Student: The target, a response regulator receiver domain from Roseobacteraceae, has a distinctive phenylalanine on a helix, flanked by acidic residues.

The target sequence is MHAAPTSDFPQAWDGEGTVPPVLLLIEDDDCDAAAFLRAFSKAGLKNPVRRVFDGRAALDHLRSRALNDARKVIILLDLNLPRMNGHEFLTELRKDSALRHAAVFVMTTSRDHDDVARAYDRNVAGYIVKDTGTPDLTEFVRFLGDYAGMVLLPNVVVGTEASDGTS

The starting minibinder is MSSNEIYLELIEQMVEFFARLLLDPSLTDEEVEEKAEEFMEEIEEDRKKLTPAQRRLLEKKHASYTKFVIRQKRALRQ

Predicted structure:
């Protein structure tokens, strides 16, 4: 039995090696998280969603040694977070060679031009204003689902659960 | 290319196109609509190769993404 699948490696993506990306929701407000999850459920999306409460917890999660879980991640980031806020998180994320390409959508109440400029300077995929009087998170979540399924995403390991065998 | 392969390629192009529109903070509603329509014109020949069902799905996504981008641009301008 061959243990060296070199000839098969370029074709490991032929349809079954792809798992849906994990959505990492960085949001400390329970009401805002619930609103997103309702829109997510109504859109019929099945991606796993992990929620963390600040930028430090997000980095710890992303950096965890559960690297054998080769899921792609899309990060949904509120800027107004305790301890390590969203801008601090983005700065650290983009400095980390393993994480710097991770796809980030900012979802925040802030319309401050400086917040928007700083996020774009850190190559976010989008800046979504919550609670805008146009509360159609459904359209964003549907776009996000198509984005996750159709765009080539960096392979960022998302771990910490039973896949590492310590629980 | 089969119509399924063309469809998937066009959806991928459309998602990338609208993601770039979303990133451009300077666009007006009218400019978003204009660019969205120009995209559909640019892919007209490939759209003709789709089944009627695929064309309808593509058009529905196009309308949905256009509306989404406009709403986000409006939110940023307020």
């Amino acid at each position: 039995m061959h243990a060296a699948p070199t000839s098969d490696f370029p074709q490991a993506w032929d349809g079954e090696g792809t798992v849906p990306p994990v959505l990492l929701l960085i949001e400390d407000d329970d009401c805002d998280a619930a609103a997103f999850l309702r829109a997510f459920s109504k859109a019929g999306l099945k991606n796993p969603v992990r929620r963390v409460f600040d930028g430090r917890a997000a980095l710890d999660h992303l950096r965890s040694r559960a690297l054998n879980d080769a899921r792609k991640v899309i990060i949904l980031l509120d800027l107004n977070l305790p301890r390590m806020n969203g801008h601090e998180f983005l700065t650290e994320l983009r400095k980390d060679s393993a994480l710097r390409h991770a796809a980030v959508f900012v979802m925040t109440t802030s319309r401050d031009h400086d917040d928007v400029a700083r996020a774009y300077d850190r190559n976010v995929a989008g800046y979504i204003v919550k609670d805008t009087g146009t509360p159609d998170l459904t359209e964003f979540v549907r776009f996000l689902g198509d984005y996750a399924g159709m765009v080539l995403l960096p392979n960022v390991v998302v771990g910490t659960e039973a896949s590492d065998g310590t629980s | 290319m089969s119509s399924n392969e063309i469809y998937l390629e066009l959806i991928e192009q459309m998602v990338e196109f609208f993601a770039r529109l979303l990133l451009d903070p300077s666009l007006t509603d009218e400019e978003v609509e204009e660019k969205a329509e120009e995209f559909m014109e640019e892919i007209e020949e490939d759209r003709k190769k789709l089944t009627p069902a695929q064309r309808r799905l593509l058009e529905k996504k196009h309308a949905s993404y256009t509306k989404f981008v406009i709403r986000q641009k409006r939110a940023l301008r307020q």

How do they meet?

Tutor: The binder's first and third helices lie against the patch around that residue, the target's Phe143. All structures and binding changes here are computed, and no measurement confirms them.

Student: Does A19E strengthen or weaken the complex?

Tutor: It is predicted to weaken it greatly. The binder's Ala19, in the first helix, only grazes the target's Ala125 and Phe143, and the mutant has no reliable placement. Burying a charge beside these nonpolar residues is probably costly.

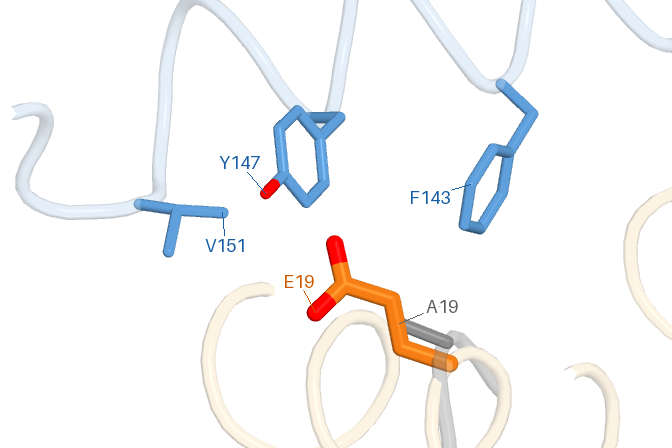
A19E overlaid on the earlier pose near Phe143, Tyr147 and Val151, with the old side chain gray, the new orange and target residues blue. Throughout, dashed lines are the polar contacts of just the one model drawn; only those that persist from model to model count as bonds in the text.

Student: Does the mutant with F18M and F68A bind less well than the starting design?

Tutor: Yes, far less well by prediction, with no dependable pose. The binder's Phe18 just brushes the target's Phe143, while Phe68, in its third helix, rests on the target's Ile128, Glu139, Phe140 and Phe143. Alanine could leave a hollow there, though either mutation may be responsible.

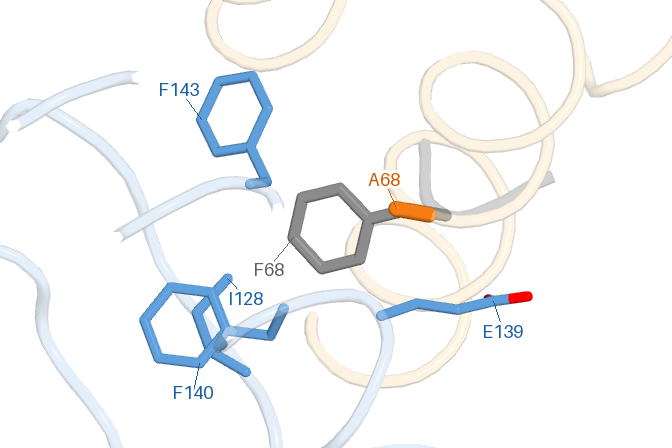
F68A overlaid on the earlier pose near the target's Ile128, Glu139, Phe140 and Phe143.

Student: Does I11V damage the interface?

Tutor: No, predicted binding benefits, and this becomes the best design so far. Both isoleucine and the smaller valine touch the target's Met150 from the first helix, so the contacts don't explain the gain.

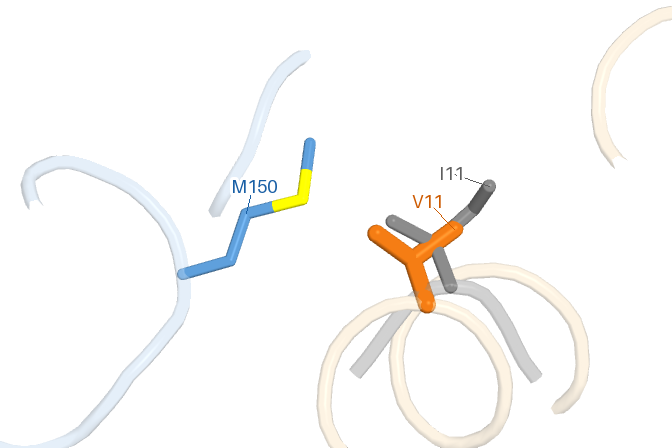
I11V beside the target's Met150.

Student: Building on that, does A19F make the complex stronger or weaker?

Tutor: Much weaker, in the prediction. Alanine's light contact with the target's Ala125 and Phe143 gives way to an uncertain pose. Phenylalanine is nonpolar like those neighbours, but its broad, rigid ring may not fit.

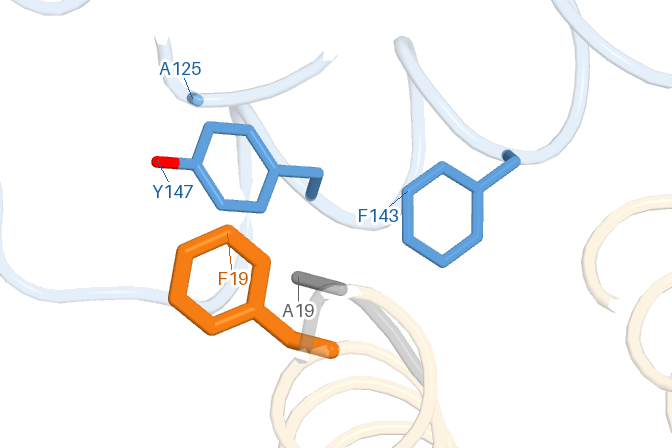
A19F with the target's Ala125, Phe143 and Tyr147.

Student: Do N4H and A53P together bind less well than the best design so far?

Tutor: No, about as well in the model, so neither is kept. The pose shifts, but these positions, in the first and third helices, make no lasting target contact before or after.

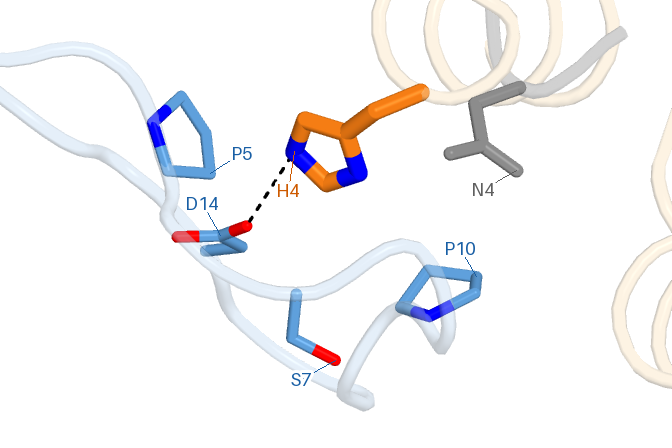
N4H with the target's Pro5, Ser7, Pro10 and Asp14.

Student: Can you tell me whether Y65K harms the interface?

Tutor: Yes, predicted binding suffers badly, with no settled pose. The binder's Tyr65, in the third helix, lies against the target's Phe143 and Asp146 and hydrogen-bonds to the latter. Lysine could pair with aspartate, but that apparently cannot replace a ring and hydroxyl.

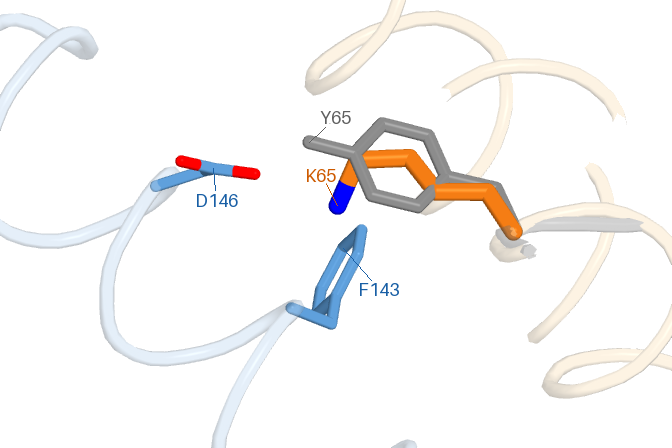
Y65K overlaid on the earlier pose near the target's Phe143 and Asp146.

Student: And does Y65I strengthen or weaken it?

Tutor: It is expected to weaken it sharply, again leaving the pose uncertain. Isoleucine is hydrophobic, but shorter and unable to make that hydrogen bond, so nonpolar character alone seems insufficient.

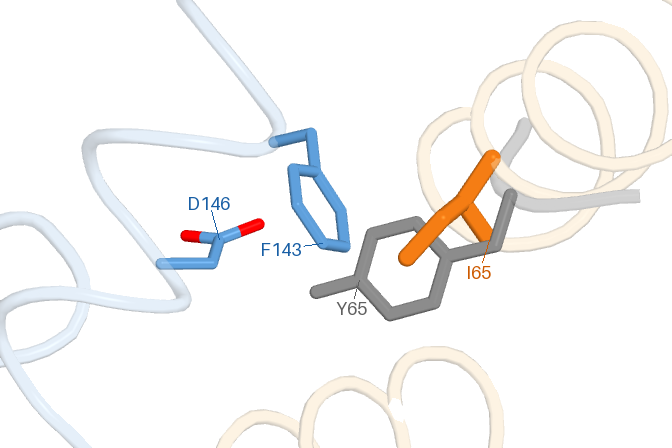
Y65I with the target's Phe143 and Asp146.

Student: Does the mutant with P25D and A53H bind less well?

Tutor: Yes, the prediction is far worse, with no trustworthy placement. The binder's Pro25, in a loop, skims the target's Tyr120, and its Ala53 has no regular contact. Swapping rigid proline for a charged residue might unsettle the loop, but the two effects can't be separated.

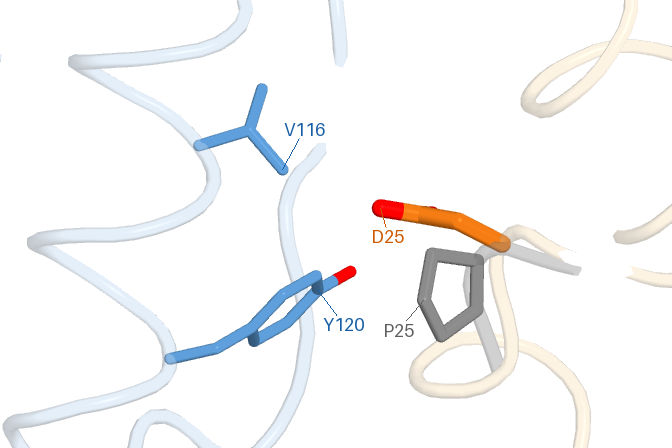
P25D near the target's Val116 and Tyr120.

Student: Does L76V damage the interface?

Tutor: Yes, heavily, according to the model, which finds no reliable pose. Near the end of the third helix, the binder's Leu76 sits on the target's strand residues Tyr127 and Val129. Valine is shorter and less comfortable in a helix, and either could matter.

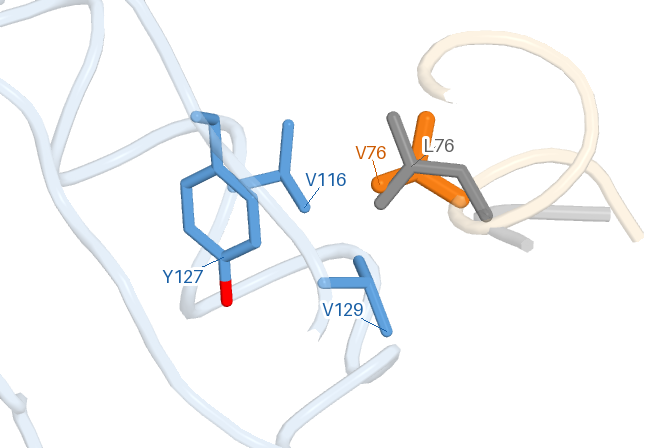
L76V with the target's Val116, Tyr127 and Val129.

Student: Does L22Y tighten or loosen the complex?

Tutor: It is predicted to loosen it greatly. The binder's Leu22, late in the first helix, nestles against the target's Ile128, whereas the mutant has no clear placement. A larger ring with a polar tip may crowd that strand.

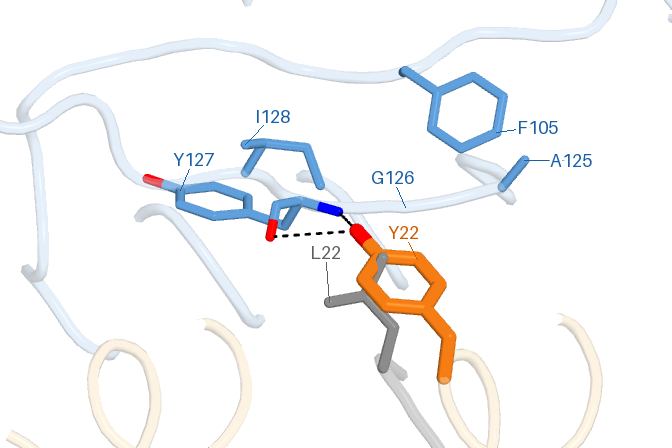
L22Y with the target's Phe105, Ala125, Gly126, Tyr127 and Ile128.

Student: Does the L23A mutant bind less well?

Tutor: No, it is predicted to bind better and becomes the best design so far. Leucine, at the end of the first helix, touches the target's Tyr120 and Ala125; alanine touches only Tyr120. The pose shifts and the binder's Leu22 reaches the target's Gly126, suggesting that less bulk lets the helix seat better.

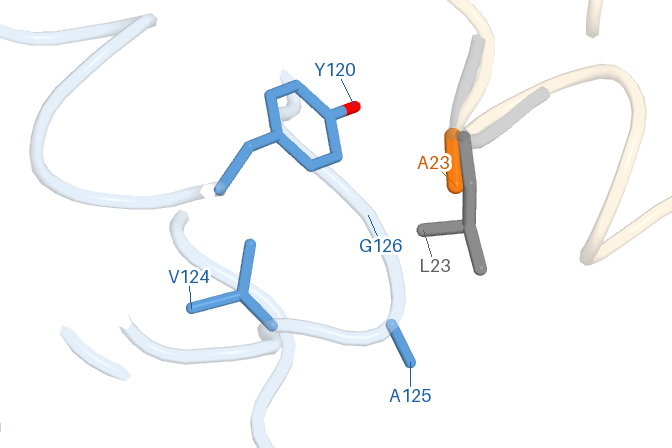
L23A with the target's Tyr120, Val124, Ala125 and Gly126.

Student: Does adding S2N hurt the interface?

Tutor: No, predicted binding holds about level, and the mutation is left out. Neither residue consistently touches the target from the binder's N-terminal loop.

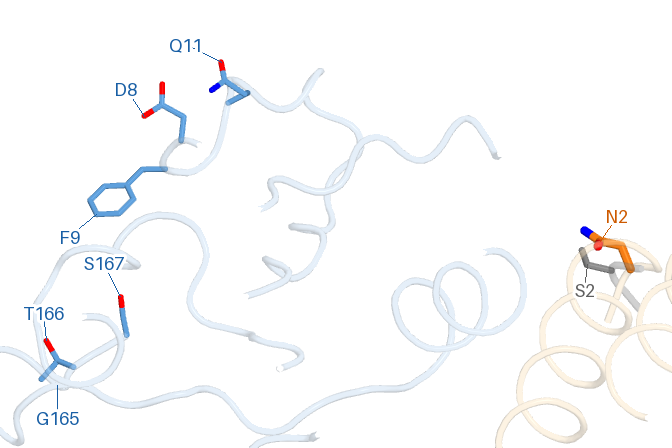
S2N with the target's Asp8, Phe9, Gln11 and Gly165 to Ser167.

Student: Do Y65F and R71P together strengthen or weaken the complex?

Tutor: They are predicted to weaken it severely, leaving no dependable pose. Phenylalanine keeps the ring but lacks the hydroxyl for bonding to the target's Asp146. Proline removes the binder's Arg71 salt bridge to the target's Glu139 and may kink the third helix. Either could be the cause.

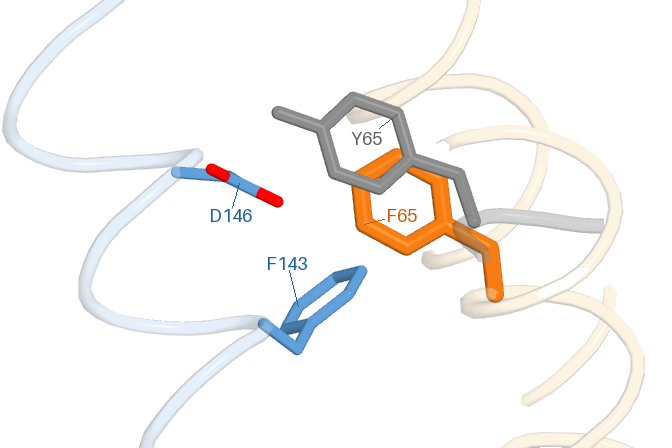
Y65F with the target's Phe143 and Asp146.

Student: Does the mutant with S2D and V15R bind less well?

Tutor: Yes, far less well in the model, and its placement is uncertain. The binder's Ser2 has no lasting contact, but its Val15, in the first helix, fits among the target's Phe143, Asp146, Tyr147 and Met150. A long, charged arginine there is the likelier culprit, though it isn't tested alone.

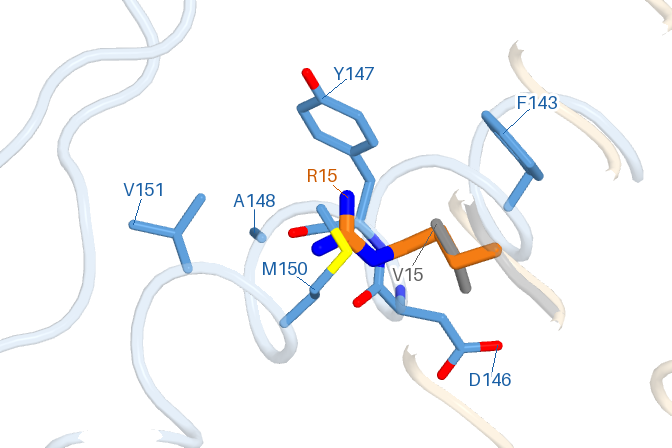
V15R overlaid on the earlier pose near the target's Phe143, Asp146, Tyr147 and Met150.

Student: Do E12A and F68L damage the interface?

Tutor: No, predicted binding improves, making this the best design so far. The binder's Ala12 touches the target's Met150 as glutamate did, without the charge. Its Leu68 keeps the target's Glu139, Phe140 and Phe143 but loses Ile128. The pose shifts, and the binder's Leu22 trades the target's Gly126 for Phe143. Neither mutation can take sole credit, but position 68 apparently needn't be aromatic.

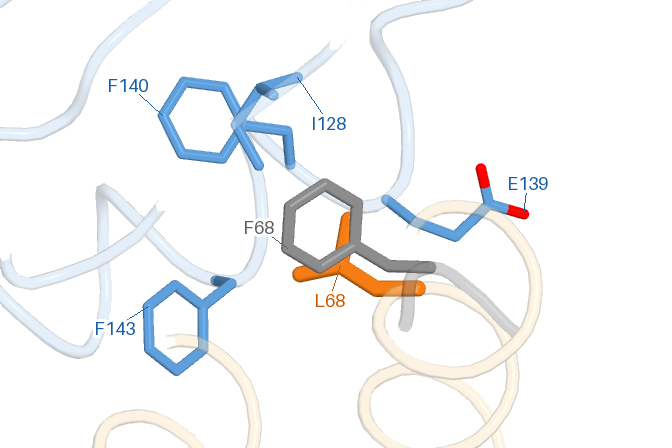
F68L with the target's Ile128, Glu139, Phe140 and Phe143.

Student: On that design, do A19M and D46N strengthen or weaken the complex?

Tutor: They strengthen it in the prediction, and both carry forward. The binder's Ala19 by now touches the target's Tyr147, and methionine adds Ala125 and Phe143. Position 46, in the second helix, stays out of steady contact. Elsewhere, the binder's Val11 gains the target's Asp146, its Leu76 trades Tyr127 for Arg111, and its Leu22 loses Phe143 and a backbone hydrogen bond to Tyr120.

Flexible, uncharged methionine may fit where glutamate and phenylalanine did not. However, it arrives with D46N and in an altered binder, so that remains an inference.

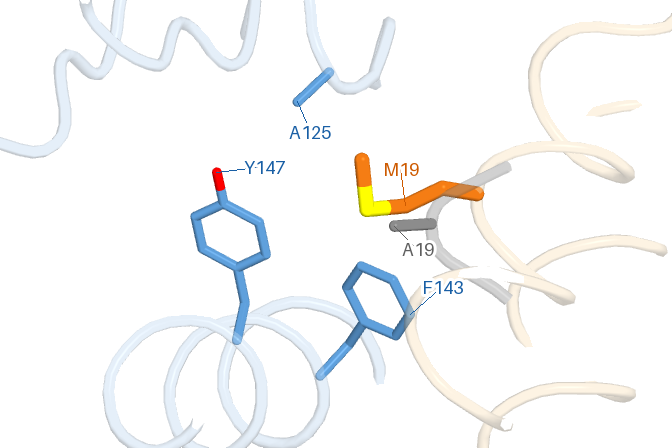
A19M with the target's Ala125, Phe143 and Tyr147.

Student: Does the T51S mutant bind less well?

Tutor: No, about as well by prediction, so it isn't kept. Neither residue makes regular target contact from this binder loop.

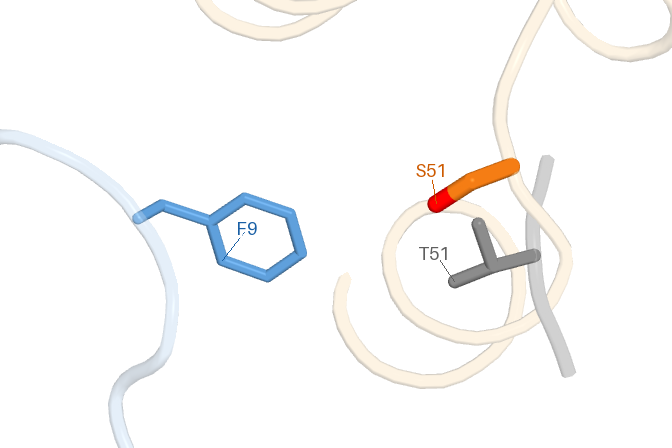
T51S with the target's Phe9.

Student: Which design is best overall?

Tutor: The one carrying I11V, E12A, A19M, L23A, D46N and F68L. It is predicted to bind far better than the start, with a confidently modelled interface.

Its sequence is MSSNEIYLELVAQMVEFFMRLLADPSLTDEEVEEKAEEFMEEIEENRKKLTPAQRRLLEKKHASYTKLVIRQKRALRQ

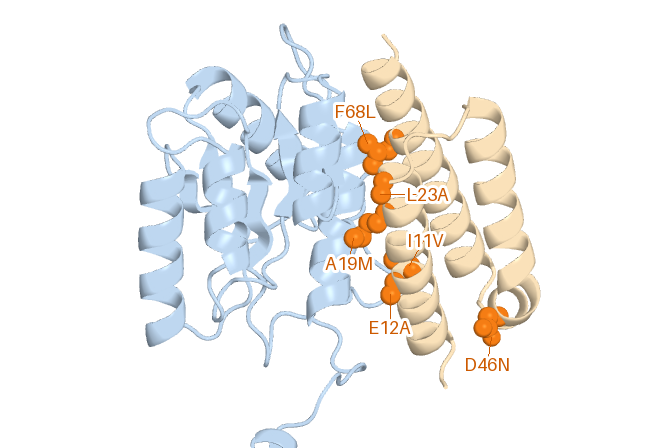
The final complex, with the target pale blue, the binder pale orange and side chains that differ from the start as orange spheres.

Student: So what does this target want from a binder?

Tutor: The predictions favor nonpolar side chains of well-matched size around the target's Phe143, Tyr147 and Met150: compact valine at binder position 15, flexible methionine at 19 and leucine at 68. Smaller residues suit 11 and 23, and alanine works at 12. They also favor keeping the binder's Leu22, its Leu76 against the target's Val129, and its Tyr65, which offers a ring to the target's Phe143 and a hydrogen bond to Asp146.

In the final model, the binder's Lys61, Lys67 and Arg71 form salt bridges with the target's Asp146, Glu139 and Asp131, and its Gln72 bonds to the target's Val129 backbone, though none is tested alone.

The predictions argue against glutamate at binder position 19, aromatic rings at 19 or 22, valine at 76 and replacing Tyr65. From paired mutations, they more tentatively disfavor arginine at 15, aspartate at 25, alanine at 68 and proline at 71.